# Side-chain replacements in a nanobody designed against ArsR

The target was the regulatory protein ArsR from Bacteria candidate phyla.

Target sequence: MKKDYELLNKLKALSDGTRLEIVALLIEKKMCVCELSKILNMSQPRVSRHLKILTDSGILDYEKTAQKVFYSVKRKDPLNEKFFKIIKGERREKRKNKNSICLC

Starting nanobody (numbered sequentially, like the target): QVQLVESGGGSVQAGGSLRLSCVASGDISNIKIMGWFRQAPGKEREGVAALITGNGRAYYADSVKGRFTVSLDNAKNTVYLQMNSLKPEDTALYYCAAKLEIFGLEIHYDDADYWGQGTQVTVSA

Predicted starting complex, target first:
Amino acid sequence: MKKDYELLNKLKALSDGTRLEIVALLIEKKMCVCELSKILNMSQPRVSRHLKILTDSGILDYEKTAQKVFYSVKRKDPLNEKFFKIIKGERREKRKNKNSICLC
Amino acid sequence: QVQLVESGGGSVQAGGSLRLSCVASGDISNIKIMGWFRQAPGKEREGVAALITGNGRAYYADSVKGRFTVSLDNAKNTVYLQMNSLKPEDTALYYCAAKLEIFGLEIHYDDADYWGQGTQVTVSA
Repeated sequence: MKKDYELLNKLKALSDGTRLEIVALLIEKKMCVCELSKILNMSQPRVSRHLKILTDSGILDYEKTAQKVFYSVKRKDPLNEKFFKIIKGERREKRKNKNSICLC
Repeated sequence: QVQLVESGGGSVQAGGSLRLSCVASGDISNIKIMGWFRQAPGKEREGVAALITGNGRAYYADSVKGRFTVSLDNAKNTVYLQMNSLKPEDTALYYCAAKLEIFGLEIHYDDADYWGQGTQVTVSA
């Protein structure tokens, strides 16, 4: 059915280990290509290609400020929010112990 | 396929310093996070410090901020933990850990892909 194309496009965009990592990072805060490239230990052209796939599917948004493009997860999308819960692993959302290290 | 070997543990008096080393070998090109965790007798393993290998940025548990420094020597594939102003409560078995993937901005001990065998640090009053 044509109304299922949105789900299919999002599932295809998320069927990649690198793109899942990118989304998981961008759930926490917006980032530019340069930041993602360093964090992922991956070239900027490769990261940009993944970002385009995620943006074209409606999972990410971006904004331009001066010389930089910042990417973020697209909120207020019920289907996206379901995917974001799965990617974050809901069993860990209520972190009550201090045994972790924040990379924030 | 990744091996982590810690060294540099030992006994010191409170206020002393130690430097731990963790040498990584094997298929190390995909390691995105190197970190240090510790476990004191009767306690759960807890995070101490972590470093993103791609940008060298370091992160610390609140209990060690200002006293401990994590660093990376890419040429030697070695992560260091410089521990200064040591306290008896720092007594623990210290583990090096590596992660091949980053899913979010929080590192938990059960997310590590590889662990070292640990090196003992004992701080006497």

All structures and binding effects described here were computational predictions rather than experimental measurements.

## G104→S

With G104→S in CDR3, the nanobody was expected to be a stronger binder than the starting design. Glycine had only grazed target A24, L25, E28 and L103. Serine formed a hydrogen bond with target E28, and the backbone of binder L105 gained another to the same residue. A small hydroxyl group apparently suited this helical glutamate, and the mutant became the current lead.

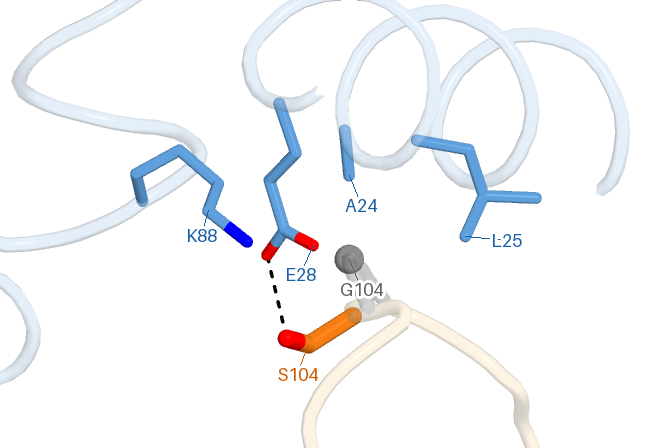
G104→S near target A24, L25, E28 and K88, with the old side chain in gray, the new one in orange and target residues in blue. In every panel, a dashed line is a polar contact in that particular model; the text follows the consensus of the predictions, so the two can differ.

## E106→G + D110→A

The CDR3 pair E106→G + D110→A gave a much weaker predicted binder and was discarded. In the lead, E106 hydrogen-bonded to target S100 and touched C102, while D110 formed a salt bridge with target R95. The mutant could not be placed reliably on the target. Losing acidic groups beside the basic C-terminal tail may have been responsible, although the two effects could not be separated.

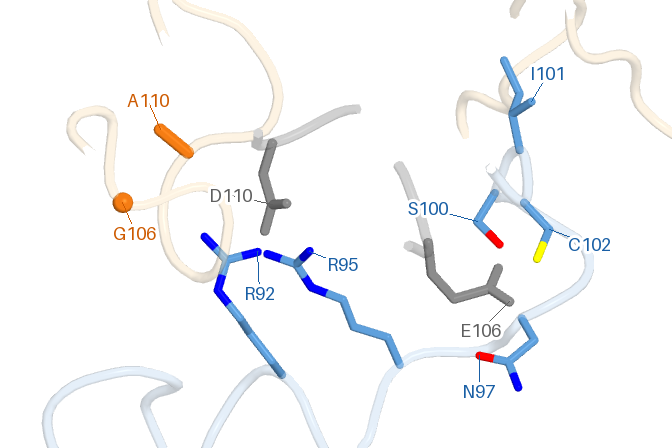
E106→G + D110→A overlaid on the lead's pose, with target R92, R95, N97, S100, I101 and C102.

## Y59→K + S104→I

Y59→K in CDR2 + S104→I in CDR3 was expected to bind far more weakly than the current lead, which was retained. Y59 had rested against target L103, and S104 had hydrogen-bonded to target E28. No dependable complex emerged. Lysine would bring a charge to a nonpolar contact, and isoleucine would add bulk without a hydroxyl group, so either could have contributed.

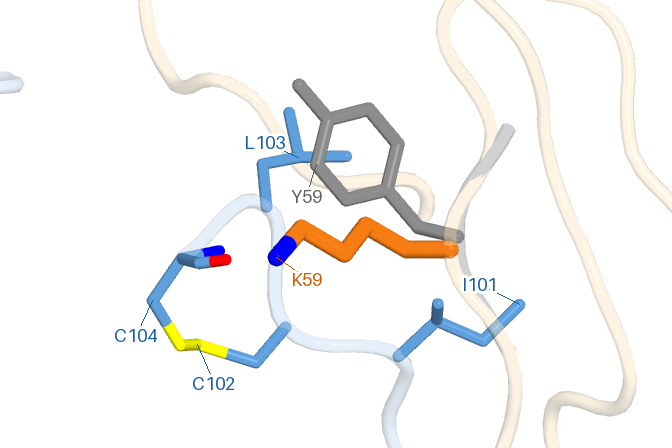
Y59→K overlaid on the lead's pose, with target I101, C102, L103 and C104.

## I102→L + E106→S

A far weaker binder was predicted for I102→L + E106→S, both in CDR3, and neither replacement was kept. I102 had lain against target L25 and I39, with its backbone hydrogen-bonded to E21, and E106 had engaged target S100 and C102. The mutant's binding mode was uncertain. The cause could have been leucine's different branching, serine's shorter reach and lack of charge, or both.

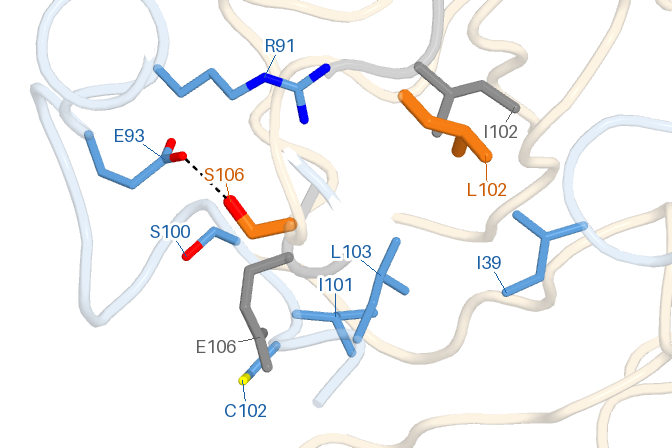
I102→L + E106→S with target I39, R91, E93, S100, I101, C102 and L103.

## Y59→I

On its own, Y59→I in CDR2 was expected to weaken binding, so tyrosine stayed. Isoleucine touched target I101 and C102 as well as L103, the partner of the original ring. Binder R57, E106 and Y109 also gained interactions with the target's tail. These added contacts did not explain the result, though the broad aromatic ring may have covered target L103 better.

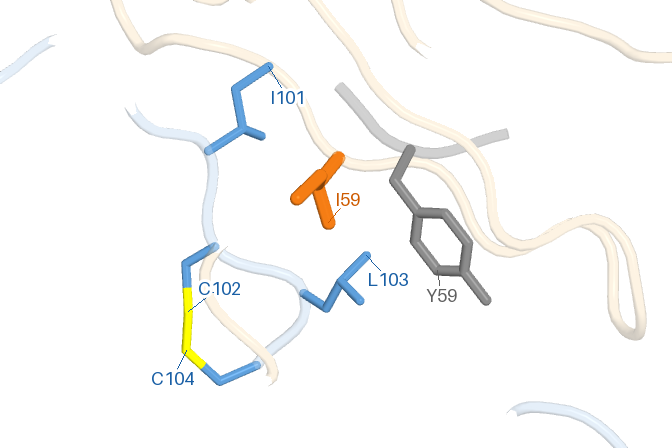
Y59→I with target I101, C102, L103 and C104.

## G54→R + Y59→K

The CDR2 mutant G54→R + Y59→K was set aside as a much weaker predicted binder. G54 had made only glancing contact with target N41, Y59 had covered target L103, and the mutant yielded no trustworthy complex. Both lysine-59 mutants fared poorly, consistent with a preference for an uncharged residue there, but each carried a second replacement.

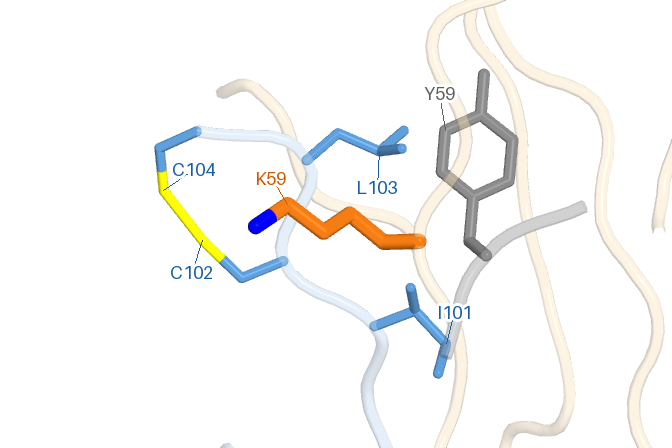
Y59→K with target I101, C102, L103 and C104.

## L105→I

Predicted binding was essentially unchanged by L105→I in CDR3, and the lead kept its leucine. That side chain had contacted target L25, E28, K29, M31 and L103. Isoleucine retained side-chain contact only with E28 and K29, but preserved the backbone hydrogen bonds to target E28 and L103. Elsewhere, binder N55 and R57 gained contacts with target K38, and binder E106 with target N97. The site appeared to tolerate another nonpolar residue of the same size.

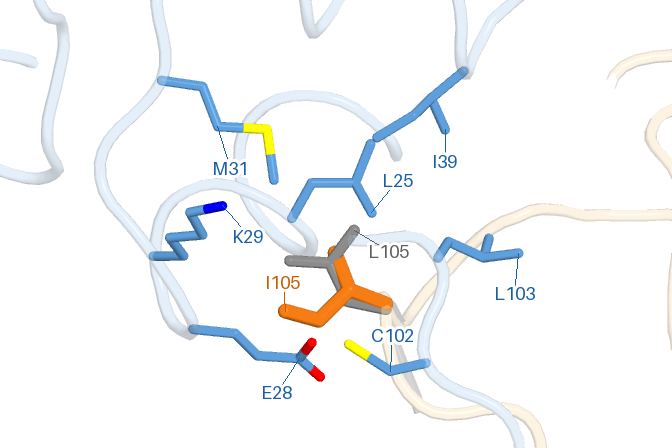
L105→I with target L25, E28, K29, M31, I39, C102 and L103.

## F103→D

F103→D in CDR3 was expected to make a far weaker binder and was rejected. The phenyl ring had lain across target L20, E21 and A24 on a helix, whereas the mutant had no well-defined bound position. Aspartate probably left this largely nonpolar patch uncovered while bringing a negative charge close to target E21.

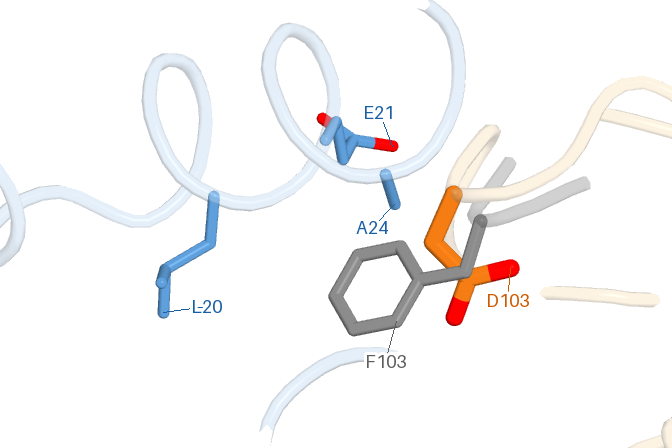
F103→D overlaid on the lead's pose, with target L20, E21 and A24.

## L105→N

Replacement L105→N in CDR3 sharply lowered predicted affinity, leaving the lead in place. Leucine had sat among target L25, E28, K29, M31 and L103, and no reliable complex was obtained with asparagine. Since isoleucine had been tolerated, the likely problem was a polar amide among leucine and methionine side chains.

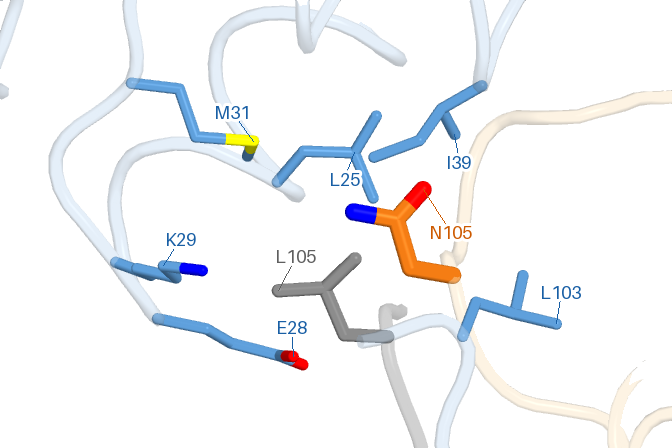
L105→N overlaid on the lead's pose, with target L25, E28, K29, M31, I39 and L103.

## E101→R

The CDR3 charge reversal E101→R was expected to produce a stronger binder and became the current lead. The original glutamate had touched target E21, placing two acids together. Arginine formed a salt bridge with E21 and also reached target G17. This charge match apparently outweighed the loss of salt bridges from binder K32 to target E21 and binder D111 to target R95, and of the side-chain contact between binder L105 and target L103.

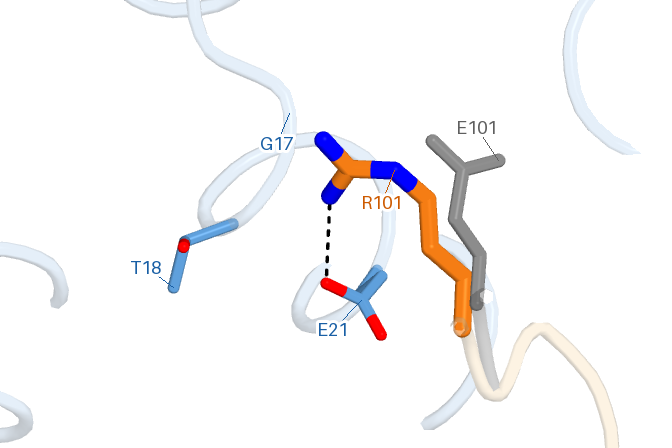
E101→R with target G17, T18 and E21.

## I28→T + K32→R

The CDR1 mutant I28→T + K32→R was expected to bind about as well as the current lead and was not adopted. Position 28 had no persistent target contact with either residue. K32 had leaned on target L40, whereas arginine hydrogen-bonded to the L40 backbone and formed a salt bridge with target E21. Framework residues E46 and G47 also engaged target N99, and binder R57 touched target K38. The contacts did not show why these additions brought no net gain.

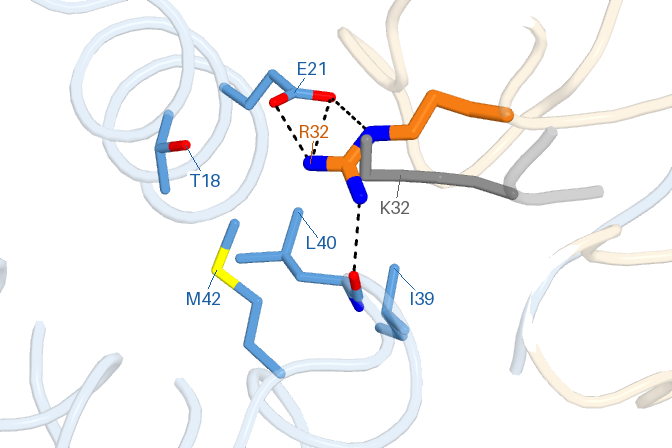
K32→R with target T18, E21, I39, L40 and M42.

## L105→R

A weaker binder was predicted for L105→R in CDR3, and it was dropped. Arginine kept the backbone hydrogen bonds and the contact with target M31, but lost leucine's contact with target L25 and put a positive charge near target K29. Binder R101 lost its salt bridge to target E21, while binder K32 left target L40 and regained one. Charge repulsion and poorer nonpolar coverage were plausible causes.

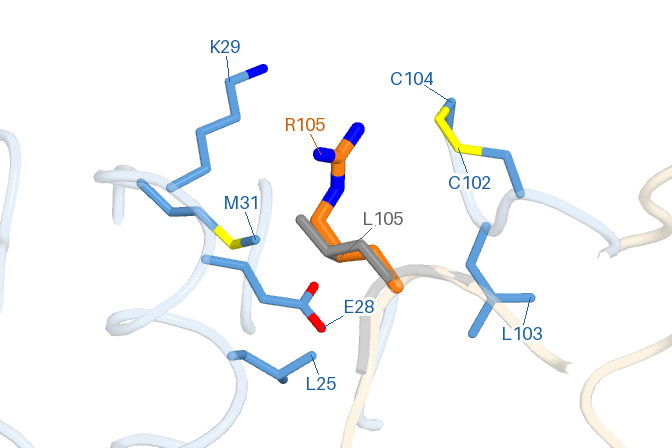
L105→R with target L25, E28, K29, M31, C102, L103 and C104.

## F103→H

With F103→H in CDR3, the nanobody was expected to be a weaker binder, so phenylalanine was retained. Histidine left target L20, E21 and A24. It instead touched target I87 and hydrogen-bonded to its backbone, while its own backbone bonded to target K88. Together with the aspartate result, this suggested that polar groups were poor substitutes for a nonpolar ring on the helix.

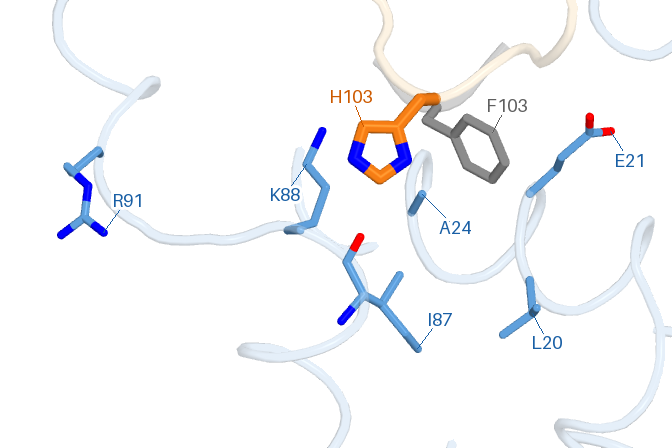
F103→H with target L20, E21, A24, I87, K88 and R91.

## I28→T + K99→I

I28→T in CDR1 + K99→I in CDR3 gave a stronger predicted binder, which became the current lead. Neither position contacted the target consistently, before or after. Binder K32 exchanged its contact with target L40 for a salt bridge to E21, and framework E46 and G47 engaged target N99. However, the same shifts had appeared in the L105→R and F103→H mutants, so they did not explain the gain. An indirect effect on loop shape was possible, and neither replacement was tested alone.

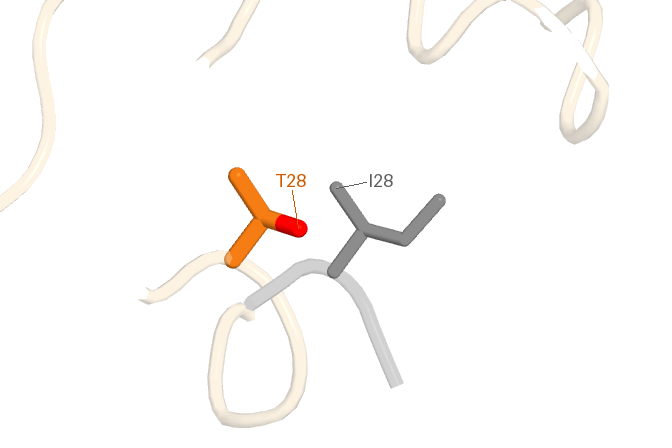
I28→T, with no target residue close enough to be drawn.

## L105→S

Binding was expected to be much weaker after L105→S in CDR3, and the lead was unchanged. Serine kept both backbone hydrogen bonds and added one to target E28, but gave up leucine's contacts with target L25, K29 and M31. Binder N55 also lost its hydrogen bond to target K38, and binder D110 its salt bridge to target R91. An extra polar bond apparently could not replace nonpolar bulk here.

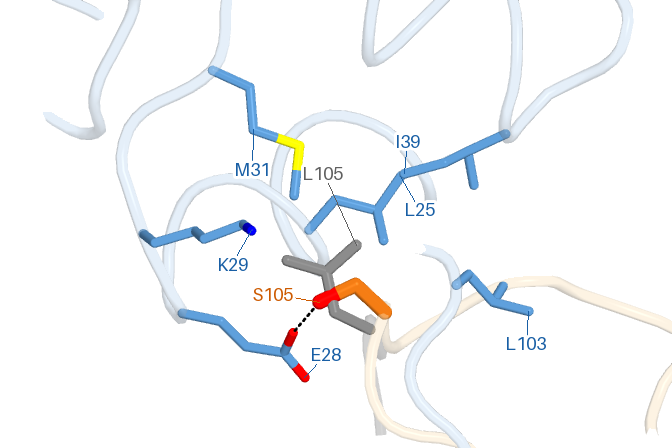
L105→S with target L25, E28, K29, M31, I39 and L103.

## K32→R + R57→W

K32→R in CDR1 + R57→W in CDR2 was expected to be a stronger binder and was carried forward. R32 kept the salt bridge to target E21 and added a hydrogen bond to the target L40 backbone. R57 had held a positive charge beside target K38, whereas tryptophan lay against that lysine without the repulsion. The earlier mutant containing K32→R had shown no gain, which hinted at a role for W57, but its contribution was not isolated.

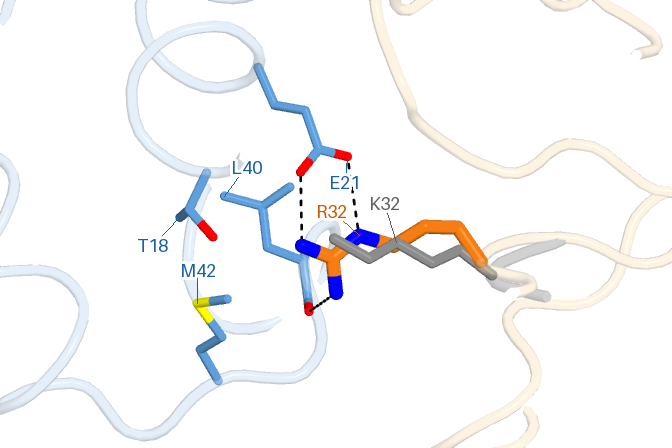
K32→R with target T18, E21, L40 and M42.

## Final design and target preferences

The best design carried I28→T + K32→R + R57→W + K99→I + E101→R + G104→S. It was expected to be a far stronger binder than the starting nanobody, and its interface was modelled with confidence.

Final sequence: QVQLVESGGGSVQAGGSLRLSCVASGDTSNIRIMGWFRQAPGKEREGVAALITGNGWAYYADSVKGRFTVSLDNAKNTVYLQMNSLKPEDTALYYCAAILRIFSLEIHYDDADYWGQGTQVTVSA

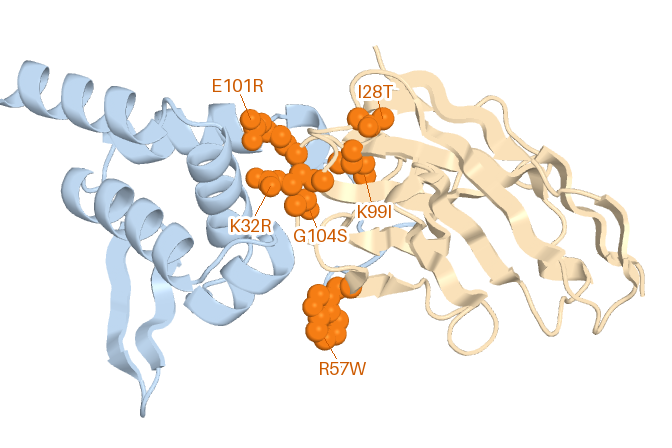
The final complex, with the target in pale blue, the binder in pale orange and side chains differing from the start as orange spheres.

The predictions favored an interface carried mainly by CDR3, with nonpolar residues at its center. Binder F103 covered target L20 and A24, I102 met target I39, and position 105 needed leucine or isoleucine. In CDR2, tyrosine was the preferred residue at position 59, against target L103. The backbones of binder L105 and I107 paired with the target's tail at L103 and I101.

Around this center, the predictions favored matched polar groups: arginine at binder 101 and a basic residue at 32 for target E21, and serine at 104 for target E28. The best design also kept E106 beside target S100, and D110 and D111 against target R91, R92 and R95, although none was varied alone. Uncharged W57 beside target K38, and I99 away from the interface, were supported only in combinations.

The clearest things to avoid were polar or charged residues at binder 103 and 105, and like charges facing target E21, K29 or, less certainly, K38. Additional contacts alone did not reliably improve predicted binding.